# A helical minibinder against 2-deoxy-D-gluconate 3-dehydrogenase

A tryptophan in a surface loop is the landmark of this site on 2-deoxy-D-gluconate 3-dehydrogenase. Its broad indole ring lies near a helical stretch that mixes nonpolar side chains with threonines. The binding effects described here, like the structures behind them, were computed rather than measured.

Target sequence: MAASLFDLTRKTALVTGATKGIGQAMAVALAEAGADVIIIKGFSPENNTREAIEKAGRKCFSYQCNLGDKAAVARLISTVTAEHKNIDILVNAAGIQHRCDAENFPLEAYEDIMQVNLSATFTLCRDMGKYWIEHNMHDRKIINVASLCTFFGSVRIPAYSMSKGGVGQLTKALSNEWASKGINVNAIAPGYIATDMIRDTVTGDPMYLKSITDRIPAGHWGNPEDLKGPTVFLASRASAYITGEILTVDGGYHGR

Starting binder sequence: MRWDDFSEEEKQQLRDAAGEDNTELFKDILNAFGDLVEEPTEENKEKRKRLAEEYIKKSQFEI

Modelled complex:
Amino acid sequence: MAASLFDLTRKTALVTGATKGIGQAMAVALAEAGADVIIIKGFSPENNTREAIEKAGRKCFSYQCNLGDKAAVARLISTVTAEHKNIDILVNAAGIQHRCDAENFPLEAYEDIMQVNLSATFTLCRDMGKYWIEHNMHDRKIINVASLCTFFGSVRIPAYSMSKGGVGQLTKALSNEWASKGINVNAIAPGYIATDMIRDTVTGDPMYLKSITDRIPAGHWGNPEDLKGPTVFLASRASAYITGEILTVDGGYHGR
Amino acid sequence: MRWDDFSEEEKQQLRDAAGEDNTELFKDILNAFGDLVEEPTEENKEKRKRLAEEYIKKSQFEI
Repeated sequence: MAASLFDLTRKTALVTGATKGIGQAMAVALAEAGADVIIIKGFSPENNTREAIEKAGRKCFSYQCNLGDKAAVARLISTVTAEHKNIDILVNAAGIQHRCDAENFPLEAYEDIMQVNLSATFTLCRDMGKYWIEHNMHDRKIINVASLCTFFGSVRIPAYSMSKGGVGQLTKALSNEWASKGINVNAIAPGYIATDMIRDTVTGDPMYLKSITDRIPAGHWGNPEDLKGPTVFLASRASAYITGEILTVDGGYHGR
Repeated sequence: MRWDDFSEEEKQQLRDAAGEDNTELFKDILNAFGDLVEEPTEENKEKRKRLAEEYIKKSQFEI
């Protein structure tokens, strides 16, 4: 049955960046499809992600980890697996941004972006994959949040563009190594999402929001909810023969 | 760029993304940006900065 292809009943997902925006929508979607969800949070004014997961009838567990802290990231998978022996799905949805003219780009911001967006993603993939391989666990899924900047660079965001290009190549490299070991590694490349547009406006680095809309074939920005279906698809049996893919969810922007 | 430059669909997406409690402050930020573009004074720069800081504090929005 088609519904059984997307069913995540008895699965457990580990989701970074899960307290807001795209990562929140991804975590909630996995719960709505039947998975228990372990969320990773840095800090948050309110964690309504747990409430939404529990409303879906699933268990929510949480761990705190600053993904900008290399030592904290290095301990995270072993900490979680000490309490949760059967994690089926890893979602790397955390990310940060800094906009600045390239010739004035602060090196500290560069280092922070590379650590959170790329190095932490690599470390969590490596450590989760090692755990799965050592325990002969199969039918495992990694979903990385890439970006349109995986495919092209954009003005004033050279560090972000580098980090998301790296996520794209990491996805392909780990797929090549791990596909035969029962681990699929894919990425979602979101387009222009309304929550990101608010962040860009508020932080004092405004964009021409209207001109971006004119370049999107769908005629509007995406919402975090638009990532729900793609997440469940890549987490489920429906995508069993898909690995190494970077799936754009962008209203047609990249396909122009 | 100001709040009223957006279509009703775009406005609804922005309301949903900002949340009910923060929508009016976000509108004020957009309109302050429009003021700054039209008249780039230090006063308008400070107004935009104060509104942005208020939004970040109210929403605990990470930069």

In the starting model, helix 1 of the 63-residue binder lay against that tryptophan, W221, while helices 2 and 3 covered the target's I198, T201 and V202. Each mutant was made from the current lead, the best design up to that point, and compared with it. All substitutions were in the binder. Residues numbered above 63 belong to the target, and its lower-numbered residues are identified as they appear.

## Helix 1 and the tryptophan loop

The mutant carrying E9K, L14W and A52M was predicted to bind far more weakly. E9 had only grazed H220, whereas L14 had rested against I198 and W221, and A52 against V202. No reliable placement of the mutant emerged. Larger side chains at the two nonpolar contacts may have crowded the interface.

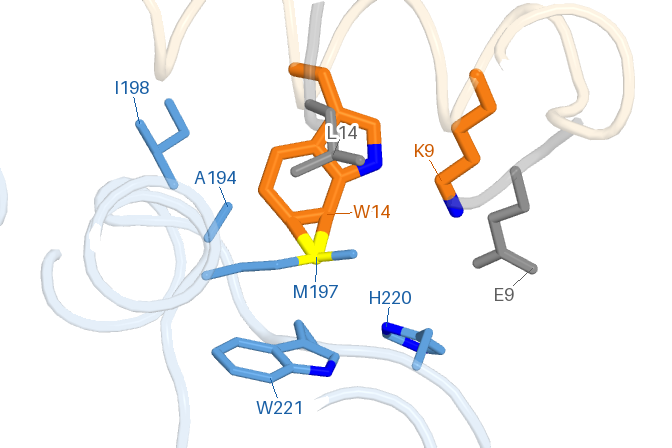
L14W and E9K near the target's I198, H220 and W221, with old side chains in gray, new ones in orange and target residues in blue. The close-ups each come from a single predicted structure, whose polar contacts are dashed; the description keeps to bonds found in a majority of the models.

With L14R and E62P, predicted affinity decreased sharply, and the binding mode became uncertain. Arginine brought a charge to the nonpolar contact with I198 and W221. Proline constrained the C-terminal loop, where E62 had brushed the target's K20 and F43. Either could have been responsible.

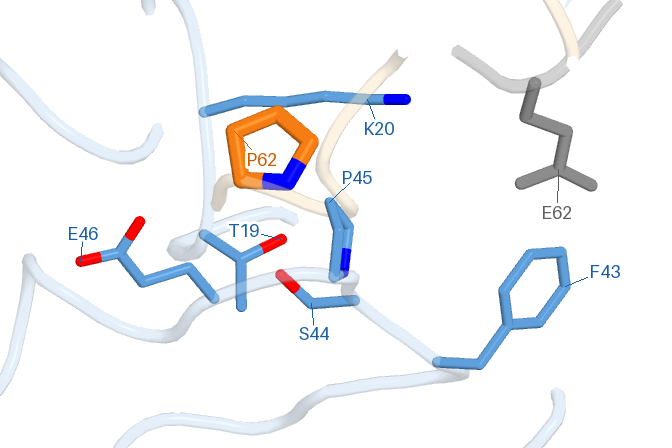
E62P, with the mutant laid onto the earlier design's pose, near the target's K20 and F43.

The combination of E10A, A52V and S59R was predicted to be strongly deleterious. E10 had formed a salt bridge with K210, hydrogen-bonded to T213 and touched W221, and alanine could supply neither polar interaction. Valine added bulk beside V202, while S59 had lacked a steady partner. The complex could not be modelled dependably, leaving the cause open.

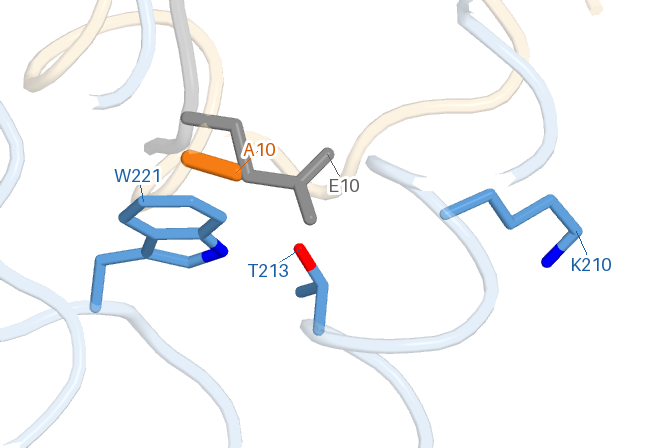
E10A near the target's K210, T213 and W221.

For E9Y with E10Q, predicted binding was stronger. Y9 lay against H220, which glutamate had scarcely reached, and hydrogen-bonded to N223. Q10 gave up the bonds to K210 and T213 but contacted both H220 and W221. Elsewhere, M1 and F6 lost L209, and L14 lost I198. Closer coverage of the tryptophan loop apparently outweighed these losses, showing that the salt bridge was dispensable in this setting. The pair became the current lead.

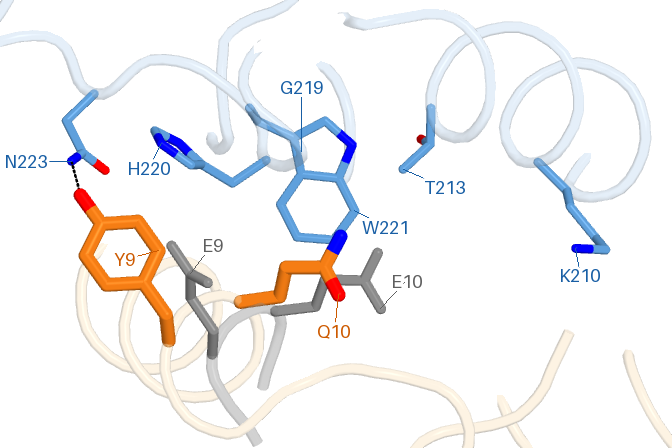
E10Q and E9Y near the target's K210, T213, H220, W221 and N223.

## The V202 patch and the C-terminal loop

Predicted affinity increased with I29V and Y55F. I29 had by then been only marginally in touch with T201 and V202, whereas valine settled against V202. F55 kept the tyrosine's contacts with I198 and V202, and the binder's F61 gained T195 and I198. Removing a hydroxyl beside nonpolar groups can lower the cost of shedding water, which may have helped here. Both substitutions were kept.

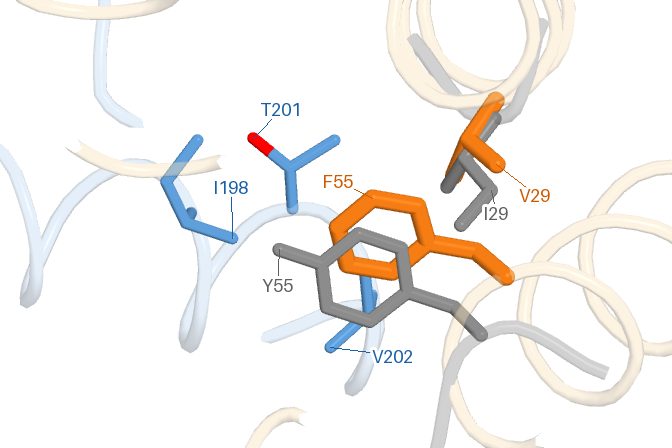
Y55F and I29V near the target's I198, T201 and V202.

The predicted effect of R48H, K49E and E62V was positive. R48 had hydrogen-bonded to the backbone at T201 and V202, and histidine retained only the T201 bond. Position 49 had no steady partner in either form. V62 merely skimmed the target's K20, where E62 had formed a salt bridge in the current lead, along with a hydrogen bond to the target's S44. F61 also lost T195. These contacts did not explain the gain, but all three substitutions were carried forward.

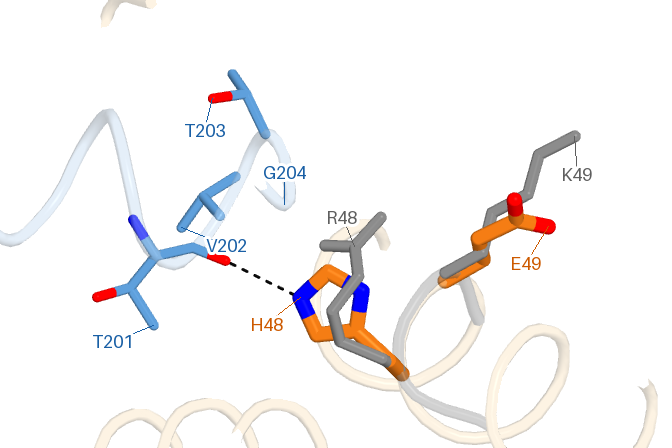
R48H and K49E near the target's T201, V202, T203 and G204.

A18G together with V62N gave much weaker predicted binding and no trustworthy model of the complex. A18 had lain at the fringe of I198, and V62 at the fringe of the target's K20. With so little direct contact at stake, one plausible cause was glycine's tendency to destabilize a helix.

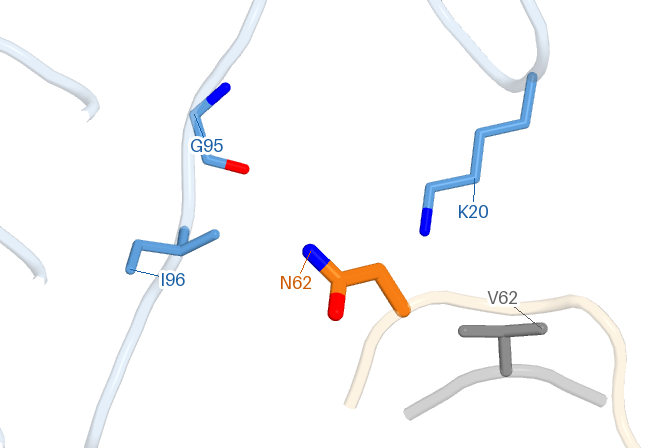
V62N near the target's K20, G95 and I96.

## From M197 to P206

The mutant with L14I and F33L was predicted to bind more tightly. I14 preserved the contacts that leucine had by then made with M197 and W221. L33 kept the phenylalanine's T201 and G204, but exchanged D205 and L209 for P206. The binder's F26 and L30 both gained M197, while A17 lost T195. The reshaped side chains may have let helix 2 sit more snugly against the target's methionine. This mutant became the current lead.

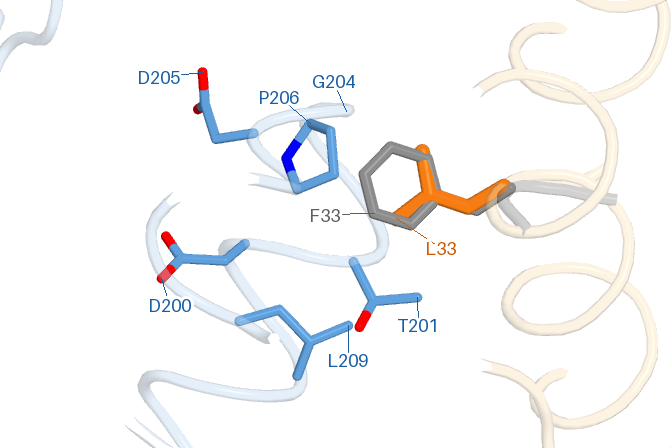
F33L near the target's T201, G204, D205, P206 and L209.

D16N and S59A had a large negative predicted effect. Neither position touched the target steadily before or after. Elsewhere, Q10 lost H220 and A17 lost I198, although V29 recovered a V202 contact that had faded. The effect was presumably indirect, perhaps a shift of helix 1.

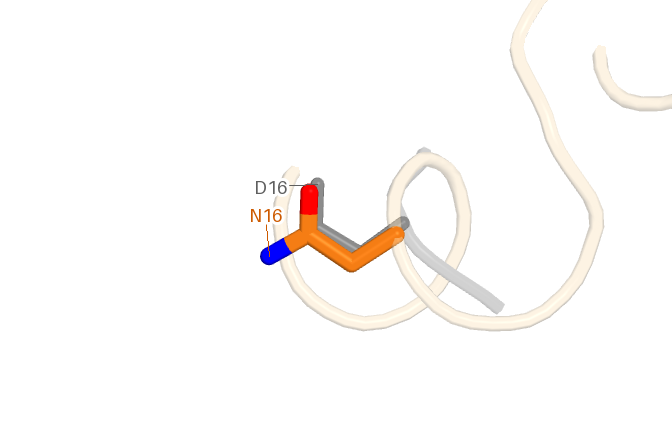
D16N, with no target residue close enough to be drawn.

When F26Y was paired with A52Y, predicted affinity decreased steeply and the binder had no well-defined position. F26 had spanned M197, I198 and T201, where an added hydroxyl might have been hard to bury. Y52 put a large ring where a methyl group had met V202.

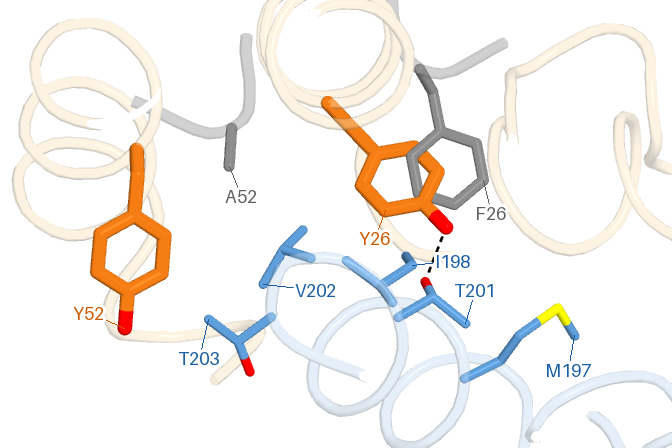
F26Y and A52Y near the target's M197, I198, T201 and V202.

The mutant combining Q10K, A52V and F61Y was predicted to bind much more weakly. Q10 had lain along H220 and W221, A52 against V202, and F61 against I198 and R199. No dependable structure showed what the added charge, bulk and hydroxyl did, so their effects could not be separated.

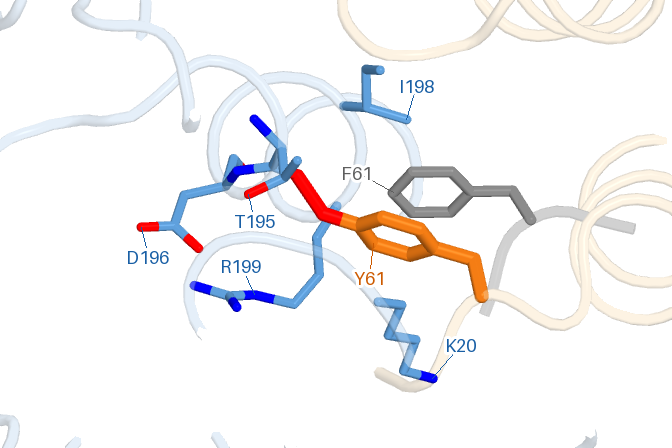
F61Y near the target's T195, I198 and R199.

## The polar anchors at T201 and N223

M1H with H48F was predicted to be deleterious. H1 kept the methionine's contact with K210 and added T213. F48 lay against V202 and G204, and F26 gained V202, but phenylalanine could not reproduce the histidine's hydrogen bond to the T201 backbone. The added contacts may not have repaid that loss.

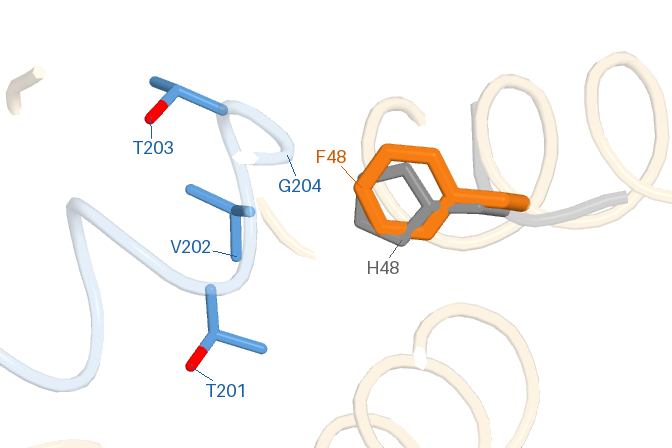
H48F near the target's T201, V202 and G204.

Predicted binding was far weaker with Q13L and F26M, for which no convincing bound arrangement was found. Q13 had rested against W221 and N223, hydrogen-bonding to the backbone of the former and also to the latter. Leucine's side chain could make neither bond, and methionine replaced the rigid ring over M197, I198 and T201 with a flexible chain.

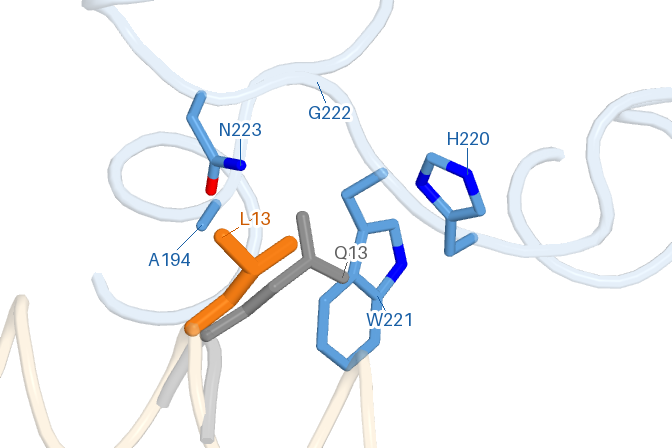
Q13L, with the mutant laid onto the earlier design's pose, near the target's W221 and N223.

The substitutions Q13H and A17L were predicted to be highly deleterious. H13 touched N223 and P224 but lost W221 and the glutamine's hydrogen bonds. L17 added T195 to the alanine's contacts with A194 and I198, while L30 lost M197. A polar side chain at position 13 was apparently not enough, although the bulkier L17 may also have displaced the helix.

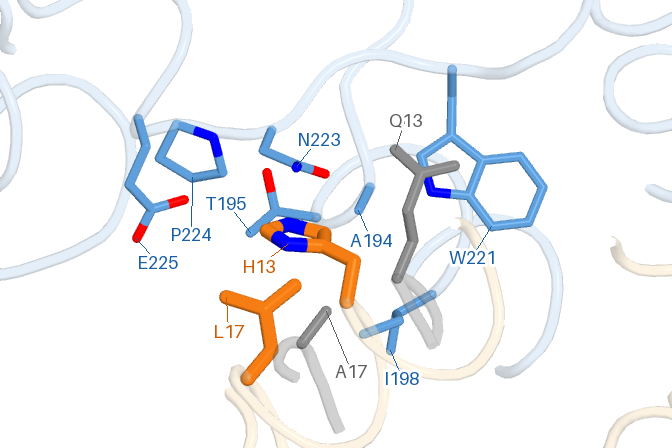
Q13H and A17L near the target's A194, T195, I198, W221, N223 and P224.

For V29I with H48F, the predicted effect was strongly negative, and the binding geometry was unresolved. V29 had only lightly touched T201 and V202, and H48 had bonded to the T201 backbone. Since H48F had been compatible with a defined complex alongside M1H, the return to isoleucine may have added to the cost.

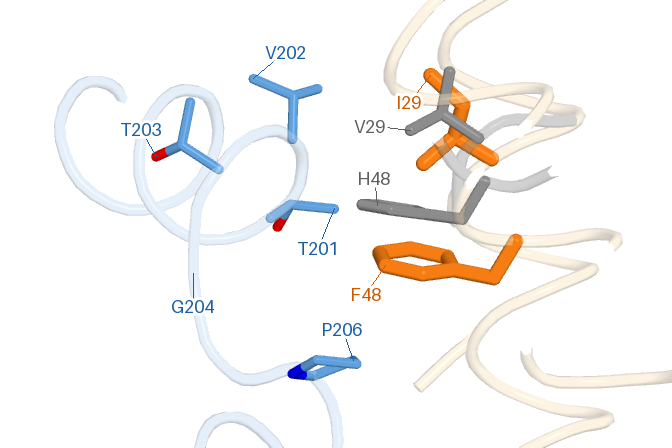
H48F and V29I near the target's T201, V202 and G204.

## The rim and center of the interface

Y9W and A52L greatly decreased predicted affinity, leaving no credible model of the complex. Y9 had rested on H220, and A52 on V202. Every mutant that enlarged position 52 had lost a defined binding mode, suggesting little room there, though each had carried other substitutions too.

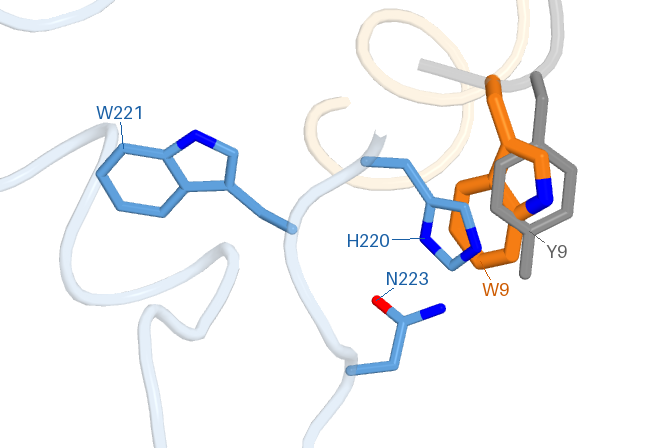
Y9W near the target's H220, W221 and N223.

With Q13R and H48Y, the binder was predicted to bind far more weakly. R13 touched N223 and formed a salt bridge with D226, but lacked the glutamine's hydrogen bonds and W221 contact. Y48 kept the T201 backbone bond and added both a bond and a contact to G204. Meanwhile A17 lost I198, L30 lost M197 and L33 lost G204. The longer side chains may have won polar partners at the expense of close fit.

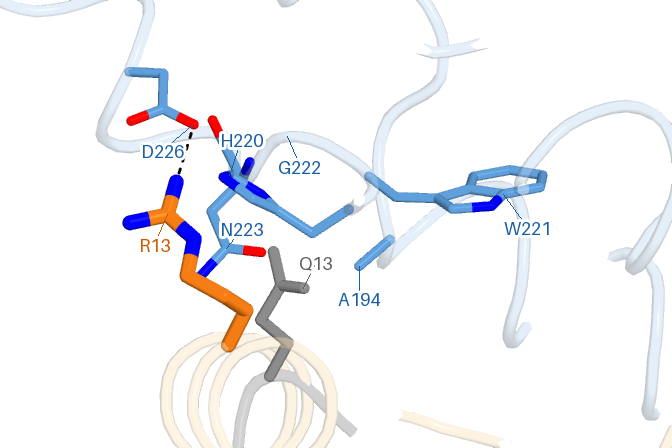
Q13R near the target's W221, N223 and D226.

The predicted effect of F6L, L33Q and F55M was also strongly negative. F6 had covered M197 and W221, whereas L6 only brushed L209. Q33 hydrogen-bonded to the T201 backbone and kept P206 but lost G204, and M55 retained I198 and V202. Elsewhere, I14 gained I198, F26 traded M197 for V202, L30 gained L209, and A17 lost A194 and I198. Uncovering M197 and W221 was a plausible cause.

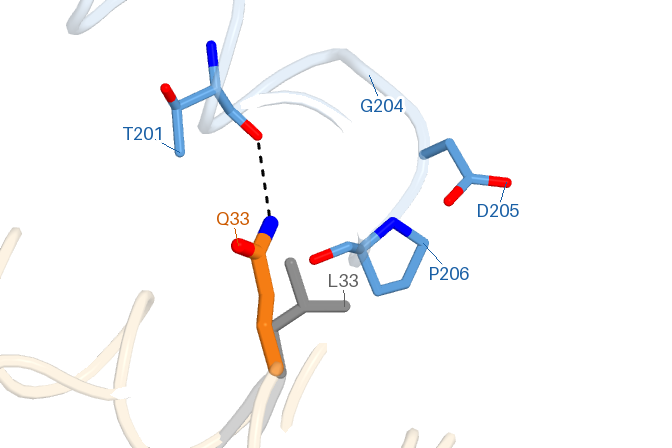
L33Q, with the old binder laid onto the new pose, near the target's T201, G204 and P206.

## The interface as a whole

The best design carried E9Y, E10Q, L14I, I29V, F33L, R48H, K49E, Y55F and E62V. It was predicted to bind far more tightly than the starting binder, with a confidently modelled interface.

Final binder sequence: MRWDDFSEYQKQQIRDAAGEDNTELFKDVLNALGDLVEEPTEENKEKHERLAEEFIKKSQFVI

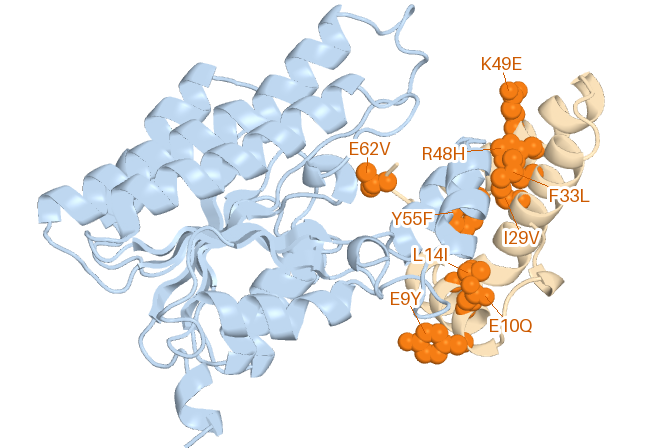
The final complex, with the target in pale blue, the binder in pale orange and side chains that differ from the start as orange spheres.

No substitution was tested alone, so preferences at single positions are inferences. The predictions favor continuous nonpolar coverage from W221 to P206: F6 and I14 over M197 and W221, F26 and L30 over M197 and T201, L33 beside G204 and P206, and F55 over I198 and V202. They also favor Y9 and Q10 along H220, glutamine at position 13 to bond with N223 and the W221 backbone, and a compact donor such as H48 for the T201 backbone.

Positions 17 and 52 appear best kept as small as alanine. The predictions argue against charge or extra bulk at position 14, replacing Q13 or F26, and trading close fit for salt bridges at the rim.